# Antibody design against a bacterial acetolactate synthase subunit

An isoleucine in a surface loop was the landmark of this site, a hydrophobic side chain reached by both chains of the starting antibody Fv. The target was the small subunit of a bacterial acetolactate synthase, or possibly one domain of it. All structures and outcomes here were computed, so every verdict on binding is a prediction and none is a measurement.

Target sequence: MSKHTLSVLVEDKPSALTRITALFSRRGFNIDSLAVAPAEVGGFSRVTLVVDEDDSALDQVTKQLEKLINVLSVTEVGRARPETVYASVAD

Starting Fv: VH: EVKLDETGGGLVQPGRPMKLSCVASGFTFSDEALNWVRQSPEKGLEWVAQILSKSTNYETYYSDSVKGRFTISRDDSKSSVYLQMNNLRAEDMGIYYCTSSEIAIRYWGQGTLVTVSA VL: DVVMTQTPLSLPVSLGDQASISCRSSQSPLHSYGKGVPHWYLQKPGQSPKLLIYKNHNLFSGVPDRFSGSGSGTDFTLKISRVEAEDLGVYFCSQLYGYQVTFGGGTKLEIK

Predicted complex (target, then binder):
Amino acid sequence: MSKHTLSVLVEDKPSALTRITALFSRRGFNIDSLAVAPAEVGGFSRVTLVVDEDDSALDQVTKQLEKLINVLSVTEVGRARPETVYASVAD
Amino acid sequence: EVKLDETGGGLVQPGRPMKLSCVASGFTFSDEALNWVRQSPEKGLEWVAQILSKSTNYETYYSDSVKGRFTISRDDSKSSVYLQMNNLRAEDMGIYYCTSSEIAIRYWGQGTLVTVSA
Amino acid sequence: DVVMTQTPLSLPVSLGDQASISCRSSQSPLHSYGKGVPHWYLQKPGQSPKLLIYKNHNLFSGVPDRFSGSGSGTDFTLKISRVEAEDLGVYFCSQLYGYQVTFGGGTKLEIK
């Protein structure tokens, strides 16, 4: 098991956060930490989740998060990639 | 049951103003962002304007085609969203829908027809 | 600006046929970090559009499983495995880019 950081871009609605946390609760996943901030796109929030799970469980939860109608994207932070990761985008 | 009910459309001459209204029910209005989307035979479906919720400070966004002429507003106490349209042009003609949500539009009103004719 | 191009403009079918509608985006949305995922709507005659498929693959509530979405990048397809009379109307794809929703020009599914 290892700690994984997920960045979830989601509509800025109360029900959206509840649906995200309910998904983890239903699966018995423990959330180590959760932070919510306004996203670079207006009307969206960025939810940063740290979970301590194996890669198979992480893949499953990522797929379930991506099916939520209020979730725009799910990204694992800190994995090596060919492309550059932005720190922020102002507009 | 979610309902969005647009009113205020009709015939208007070019250069004149018109105000559209939309009354919503069946959801917590103050939590939702709202759009206006219009439809014409020439251009199909076209997003017009968005207003965010109270928690996002009622921020507004406009398509380039209407920026400076149209103003979206809302009154959460009446569960209503409005579109003030100034200096109407022939290309603004169409059916105007009040809609929900930014990612995928779950709820659409029936629309109100705006006819711009000399 | 993002442009969504649908083909064909008109798709005549017989009931029971398989139907396939294409949607192409001029570019992927930046905030989806390389995943362009469209939504699909059906507008039946005299009605407003209704959501069918969100984020390319997910059927909205009450939508029958003869509808499916596929594709990636900038090229997407809506398929109907066996067309029924209730499926007739105009189909629109859309995509969110920043705060803007962009729609395709529509595809009319009609009887031959």
């Amino acid at each position: 098991m290892s700690k994984h950081t997920l960045s979830v871009l989601v509509e800025d609605k109360p029900s959206a956060l509840t649906r995200i946390t309910a998904l983890f609760s239903r699966r018995g996943f423990n959330i180590d930490s959760l932070a919510v901030a306004p996203a670079e796109v207006g009307g969206f929030s960025r939810v940063t989740l740290v979970v301590d799970e194996d890669d198979s469980a992480l893949d499953q939860v990522t797929k379930q998060l991506e099916k939520l109608i209020n979730v725009l994207s799910v990204t694992e932070v800190g994995r090596a990639r060919p492309e550059t990761v932005y720190a922020s985008v102002a507009d | 049951e979610v309902k969005l009910d647009e009113t205020g459309g009709g015939l208007v001459q070019p250069g004149r103003p018109m105000k559209l209204s939309c009354v919503a029910s069946g959801f917590t209005f103050s939590d939702e962002a709202l759009n206006w989307v219009r439809q014409s035979p020439e251009k199909g479906l076209e997003w017009v304007a968005q207003i965010l919720s109270k928690s996002t400070n009622y921020e507004t966004y406009y398509s380039d085609s209407v920026k400076g002429r149209f103003t979206i507003s809302r009154d959460d106490s009446k569960s209503s969203v409005y579109l003030q349209m100034n200096n109407l042009r022939a290309e603004d003609m169409g059916i105007y829908y009040c809609t929900s949500s930014e990612i995928a539009i779950r709820y659409w009103g029936q629309g109100t027809l705006v006819t711009v004719s000399a | 600006d993002v442009v969504m191009t649908q083909t064909p403009l008109s798709l005549p079918v017989s009931l029971g046929d398989q139907a396939s509608i294409s949607c192409r985006s001029s570019q992927s949305p930046l905030h989806s970090y390389g995943k362009g995922v469209p939504h699909w709507y059906l507008q039946k005659p005299g009605q407003s559009p209704k959501l069918l498929i969100y984020k390319n693959h997910n059927l909205f509530s009450g939508v029958p499983d003869r509808f499916s979405g596929s594709g990636s990048g900038t090229d997407f397809t809506l398929k109907i495995s066996r067309v029924e009379a209730e499926d007739l109307g105009v189909y629109f794809c859309s995509q969110l880019y920043g705060y803007q929703v962009t729609f395709g020009g529509g595809t009319k599914l009609e009887i031959k």

Numbering runs sequentially along each chain and follows no antibody scheme. Heavy CDR-H3 lay against target Glu11, Phe44 and the Ile69 loop, which light CDR-L2 also met. Heavy CDR-H1 and CDR-H2 covered target Asp12 to Pro14, Gly42 and Gly43. At each step, a script made changes to the template, the best design so far.

## Step 1

Light Tyr54Val/Tyr99Lys came out behind in the prediction. Light Tyr54, a framework residue, had hydrogen-bonded to the backbone of target Lys67 and rested against target Ile69, while light Tyr99 in CDR-L3 only grazed target Val41. The variant could not be placed reliably. Valine lacks tyrosine's reach and hydroxyl, a plausible cause, although the lysine may have contributed.

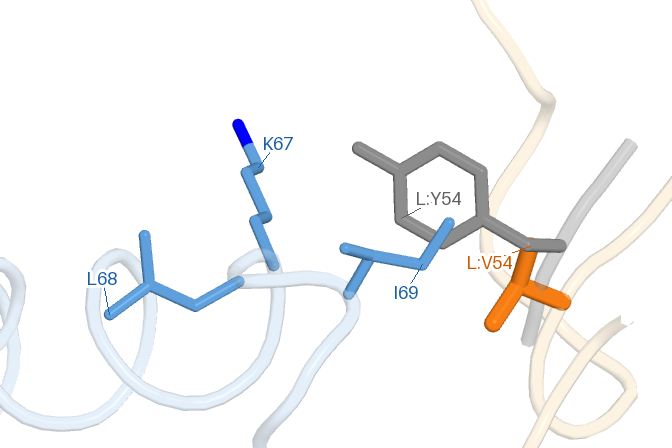
Light Tyr54Val beside target Lys67, Leu68 and Ile69, with the old side chain gray, the new one orange and the target's residues blue. Here and below, any dashes link polar atoms that lie close in one sampled model; the text follows the consensus of the predictions, so the two can differ.

## Step 2

Heavy Thr56Asn/light Val37His scored above the template and replaced it. In CDR-H2, heavy Thr56 had leaned on target Asp12, whereas asparagine hydrogen-bonded to the backbone of target Gly43. An amide suits the exposed backbone of a glycine loop. Light position 37 made no steady contact in either form, so the asparagine was the likelier contributor, though it was not tested alone.

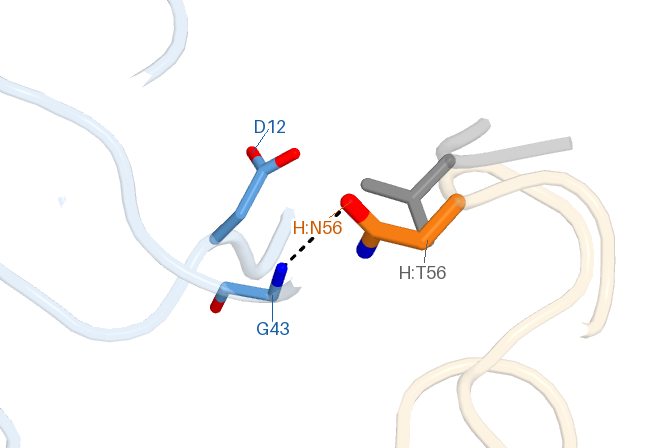
Heavy Thr56Asn with target Asp12 and Gly43.

## Step 3

Light Tyr33Asn left the prediction about level, and the template stayed. This CDR-L1 tyrosine had touched target Leu9 and Val41 and made a backbone hydrogen bond with target Ser73. Asparagine kept none of this, but heavy Arg106 gained a salt bridge with target Glu11, and light His31 settled against target Leu72. These gains may have offset the loss.

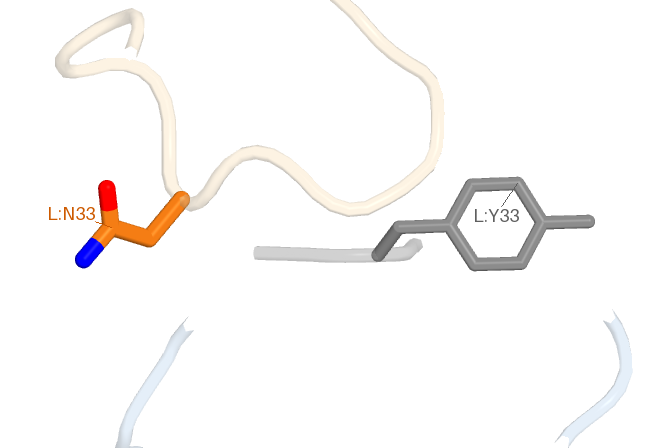
Light Tyr33Asn, with the old binder laid onto the new pose and no target residue close enough to draw.

## Step 4

With light Lys55Val, the modelled interface deteriorated sharply. From CDR-L2, the lysine had hydrogen-bonded to the backbone of target Glu66, Leu68 and Val71, and with valine no dependable complex emerged. Backbone carbonyls where a helix gives way to a loop are natural partners for an ammonium group. A short hydrocarbon side chain can neither reach them nor donate to them, which probably explains the cost of this single change.

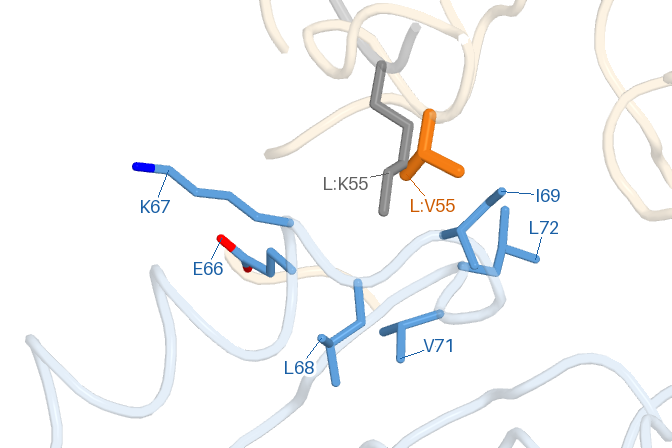
Light Lys55Val beside target Glu66 to Leu72.

## Step 5

Heavy Glu32Gln/light Gly34Ser/Asn58Asp was a much poorer predicted binder. Heavy Glu32 in CDR-H1 had formed a salt bridge with target Lys13, which neutral glutamine cannot do. Light Gly34 had only brushed target Ser73, and light Asn58 target Glu66 and Lys67. The variant's position was uncertain, and the missing charge was just one possible cause.

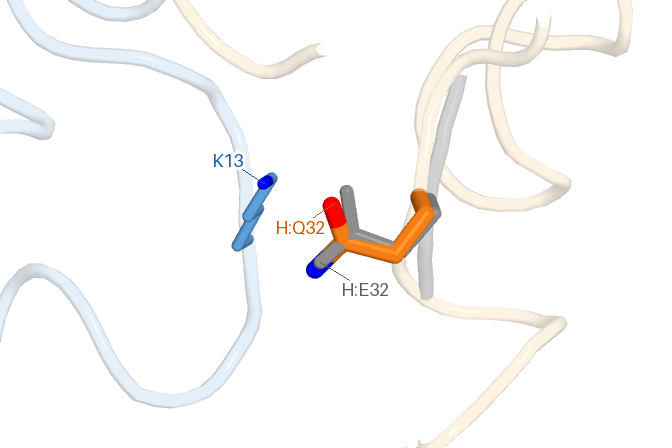
Heavy Glu32Gln near target Lys13, with the variant laid onto the earlier pose.

## Step 6

Heavy Asp31Ile/Glu102Gly/light Tyr54Ile scored far below the template. Heavy Asp31 had rested on target Pro14. Heavy Glu102 in CDR-H3 had touched target Phe44 and made a backbone hydrogen bond with target Glu11, despite their like charges. Isoleucine at light 54 could not supply tyrosine's bond to target Lys67. Without a trustworthy pose, these effects could not be separated.

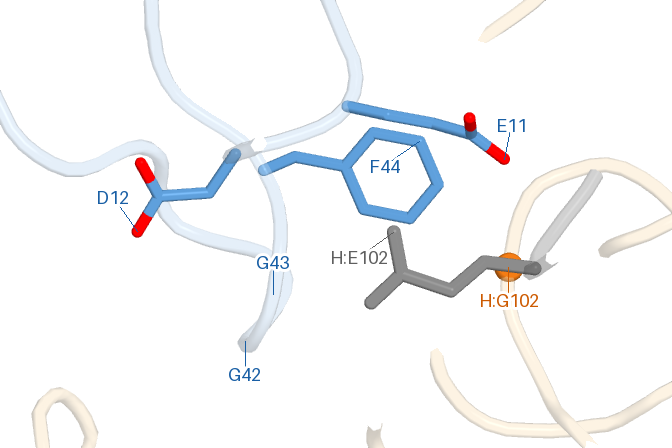
Heavy Glu102Gly with target Glu11, Asp12 and Gly42 to Phe44.

## Step 7

Light Ser32Gly/Tyr33Lys/Asn58Leu fell far behind in the prediction and yielded no credible arrangement. Light Ser32 had made no steady contact, light Asn58 had made only faint ones, and light Tyr33 had already proved replaceable by asparagine. The old contacts therefore did not readily explain the loss.

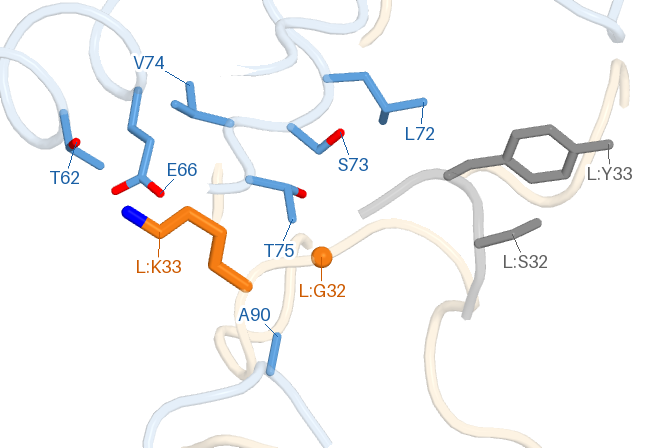
Light Tyr33Lys/Ser32Gly near target Glu66 and Leu72 to Thr75, with the variant laid onto the earlier pose.

## Step 8

Light Tyr54Gln/Lys55Ile was expected to hurt binding badly. Both original side chains had hydrogen-bonded to the target backbone between Glu66 and Val71, and the variant found no convincing placement. Isoleucine, like valine in step 4, has no side-chain donor, so the loss of light Lys55 may have been enough.

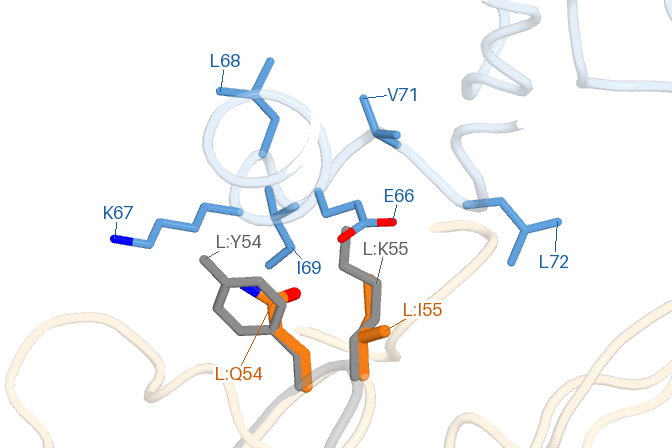
Light Lys55Ile/Tyr54Gln beside target Glu66 to Leu72, with the variant laid onto the earlier pose.

## Step 9

The modelled interface improved with heavy Ser55Arg/Ile103Val, which became the template. Heavy Ser55 had hardly reached target Asp12, but the long, positive arginine formed a salt bridge with it. In CDR-H3, valine kept isoleucine's backbone hydrogen bond to target Glu11 and its packing against target Glu11, Phe44 and Leu72, while giving up target Asn70 and Val71. The new charge pair was the more obvious gain, though the changes came together.

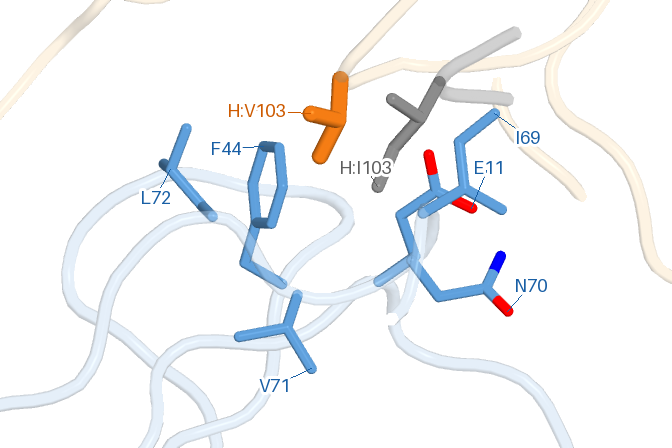
Heavy Ile103Val among target Glu11, Phe44 and Ile69 to Leu72.

## Step 10

Heavy Arg55Ser/light Leu30Val/Asn58Ile scored below the template. Returning to serine removed the salt bridge with target Asp12, although heavy Asn56 gained a hydrogen bond to that residue. Light position 30 lost touch with target Glu83, and heavy Glu102 with target Phe44, while light 58 stayed against target Lys67. The result was consistent with a useful arginine but did not isolate it.

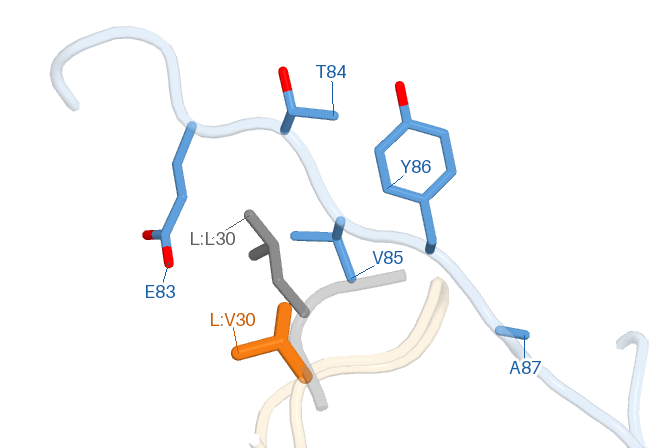
Light Leu30Val near target Glu83 to Ala87.

## Step 11

Heavy Arg106Ile gave a better predicted binder and was carried forward. Both side chains lay against target Ile69, but isoleucine offered a compact, uncharged partner for it. In the starting model, the arginine had also sat near the like charges of target Lys13 and Arg19, so a neutral residue plausibly fitted better. Heavy Ser101 gained a hydrogen bond to target Glu11 and heavy Val103 reached target Asn70, while light Leu30 left target Glu83.

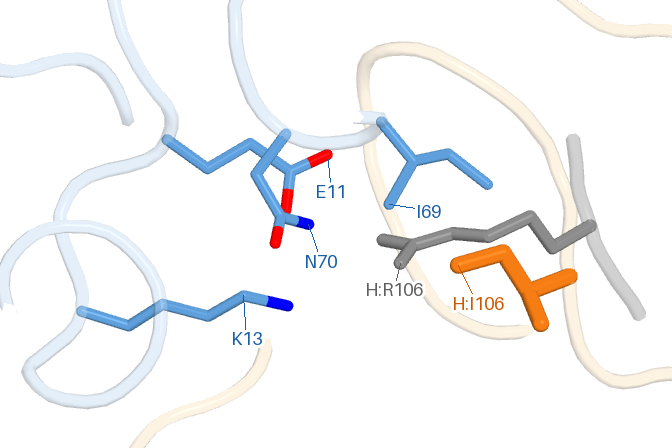
Heavy Arg106Ile with target Glu11, Lys13, Ile69 and Asn70.

## Step 12

Heavy Asn56Leu/light Tyr33Gly/Tyr54Ser came out far behind in the prediction. Leucine still touched target Asp12 and Gly43 but lost asparagine's hydrogen bonds to them. Serine at light 54 lost the bond to target Lys67 and scarcely reached target Ile69, and light 33 gave up only faint contacts. The pose shifted, separating light Phe60 from target Ile69 and breaking the bond from light Lys55 to target Glu66. Weakening both chains' polar anchors may have let the Fv slide.

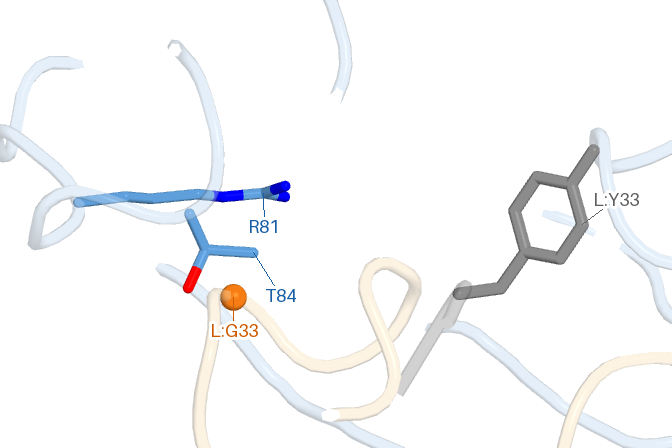
Light Tyr33Gly near target Arg81 and Thr84, with the old binder laid onto the new pose.

## Step 13

Light Gly98Lys alone made a far poorer predicted binder. Neither residue at this CDR-L3 position made steady contact with the target, yet the pose moved. The contacts offered no explanation, though glycine can allow loop shapes that other residues strain to adopt.

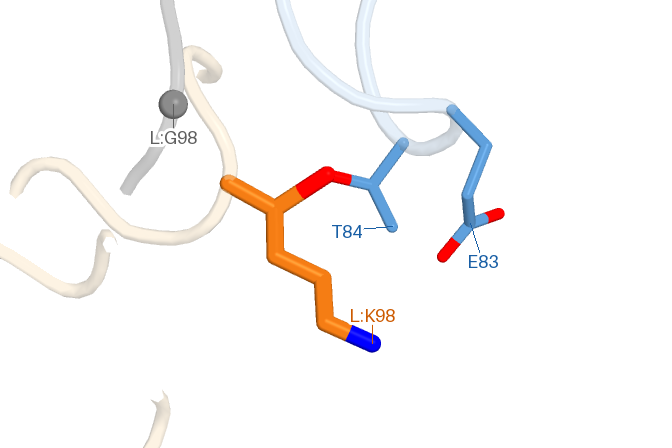
Light Gly98Lys near target Glu83 and Thr84, with the old binder laid onto the new pose.

## Step 14

The modelled interface deteriorated greatly with heavy Ser101Asp/light Tyr54Ile/Lys55Asp, and no reliable pose remained. Heavy Ser101 had hydrogen-bonded to target Glu11, which an aspartate would tend to repel. The light changes removed the donors to the target backbone around Lys67 and offered its carbonyls a negative charge. Any of these could have contributed.

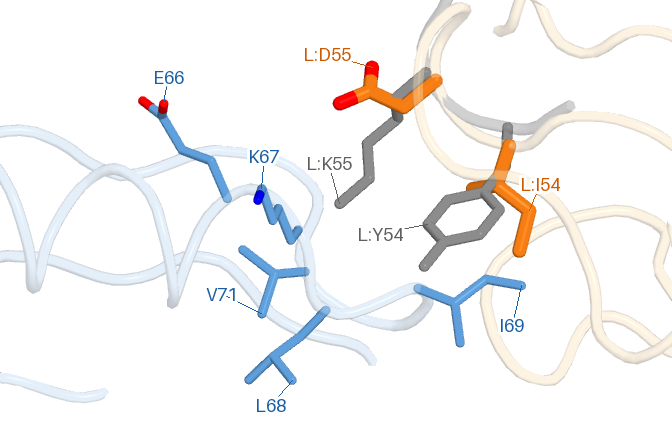
Light Lys55Asp/Tyr54Ile beside target Glu66 to Ile69 and Val71, with the variant laid onto the earlier pose.

## Step 15

Heavy Ile106Lys/light Gly98Lys scored below the template. Heavy Lys106 still touched target Ile69 but restored a charge beside it, and heavy Ser101 lost its bond to target Glu11. Light Lys98 again made no steady contact. Because it had done more damage alone, this drop could not be pinned on heavy 106.

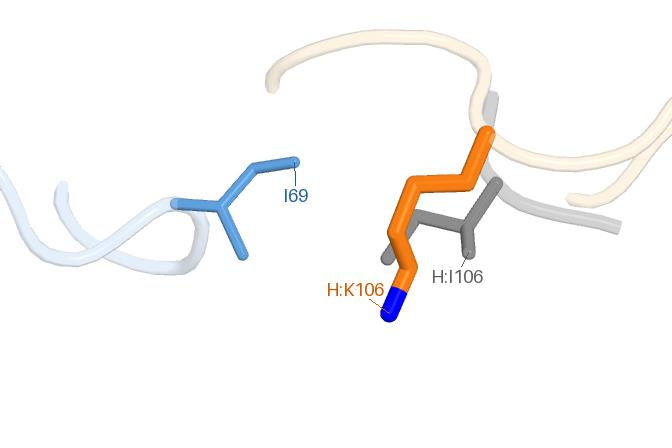
Heavy Ile106Lys against target Ile69.

## Step 16

Heavy Ala104Ser/light Leu30Tyr/Gly34Asn was expected to hurt considerably. Heavy Ala104 had only grazed target Glu11, while serine lay against target Ile69, perhaps a poor setting for a hydroxyl. Light Tyr30 found no steady partner, and light Asn34 just brushed target Leu72. Heavy Leu52 lost target Gly43 and heavy Val103 lost target Asn70, but such modest differences did not account for so large a drop.

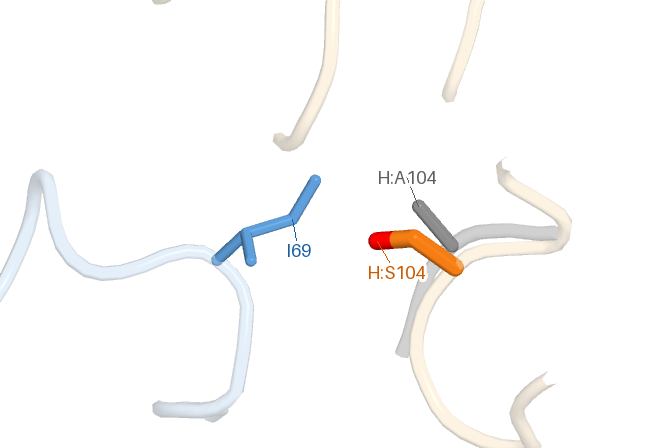
Heavy Ala104Ser against target Ile69.

## Step 17

Heavy Glu102Gly/Ala104Val/light Phe60Tyr came out ahead in the prediction and became the template. Heavy Val104 brought a branched hydrophobic side chain against target Ile69, and light Tyr60 kept the ring's contact with it. Glycine at heavy 102 gave up packing with target Glu11 and Gly43, and the bonds from heavy 101 and 102 to target Glu11 disappeared. Better nonpolar contact and the removal of an acid beside an acid may have outweighed those losses. No change was isolated, but the glycine, also present in step 6, was evidently tolerable in this setting.

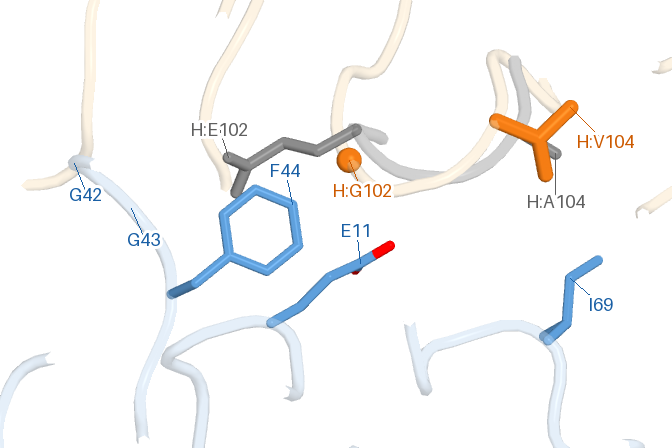
Heavy Glu102Gly/Ala104Val with target Glu11, Gly42 to Phe44 and Ile69.

## Step 18

Heavy Val103Ile/Ile106Lys was a poorer predicted binder and was not kept. Isoleucine retained valine's contacts and added target Val71, while heavy Leu52 lost target Gly43. Heavy Lys106 still met target Ile69 but put a positive charge near target Lys13. Repulsion there would fit step 11, although the larger side chain at heavy 103 could also have mattered.

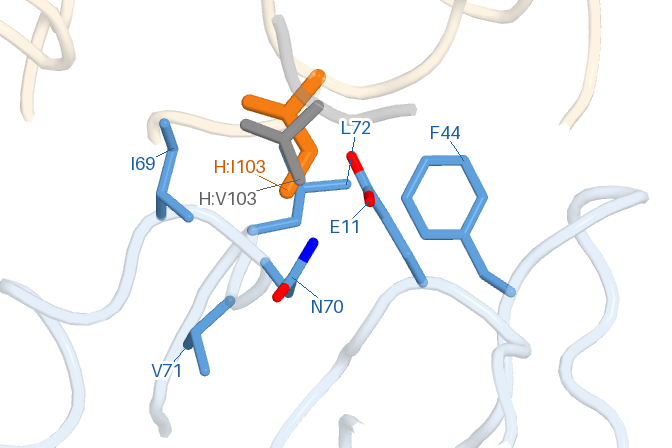
Heavy Val103Ile among target Glu11, Phe44 and Ile69 to Leu72.

## What this target wants from a binder

The best design came from step 17. It scored far above the start, with a confidently modelled interface, and carried heavy Ser55Arg/Thr56Asn/Glu102Gly/Ile103Val/Ala104Val/Arg106Ile and light Val37His/Phe60Tyr.

Final sequence: VH: EVKLDETGGGLVQPGRPMKLSCVASGFTFSDEALNWVRQSPEKGLEWVAQILSKRNNYETYYSDSVKGRFTISRDDSKSSVYLQMNNLRAEDMGIYYCTSSGVVIIYWGQGTLVTVSA VL: DVVMTQTPLSLPVSLGDQASISCRSSQSPLHSYGKGHPHWYLQKPGQSPKLLIYKNHNLYSGVPDRFSGSGSGTDFTLKISRVEAEDLGVYFCSQLYGYQVTFGGGTKLEIK

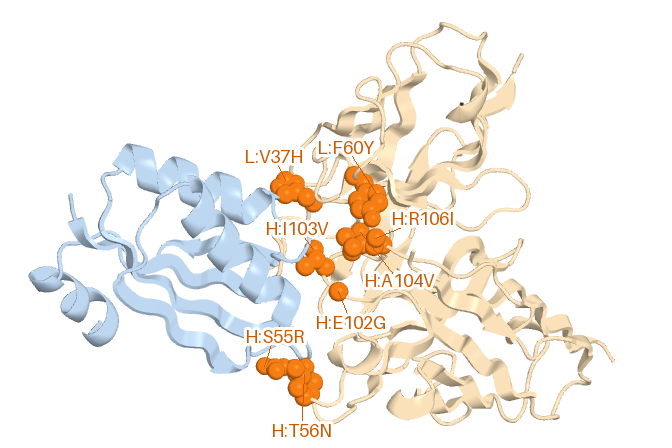
The final complex, with the target pale blue, the binder pale orange and side chains that differ from the start as orange spheres.

The predictions favored hydrophobic and aromatic side chains around target Ile69: heavy Val104 and Ile106, with light Tyr54 and Tyr60. Beside them, heavy Val103 covered target Phe44 and Leu72 while its backbone bonded to target Glu11. Light Lys55 and Tyr54 supplied donors to the target backbone between Glu66 and Val71. At the other edge, the favored design paired heavy Glu32 with target Lys13, and heavy Arg55 and Asn56 with target Asp12.

The clearest single-change evidence supported lysine at light 55, isoleucine over arginine at heavy 106, and glycine over lysine at light 98. Less directly, the predictions argued against replacing light Tyr54, stripping polar groups from heavy 55 and 56, or placing acids near target Glu11. Overall, they favored a nonpolar centre bordered by matched charges and well-placed hydrogen-bond donors.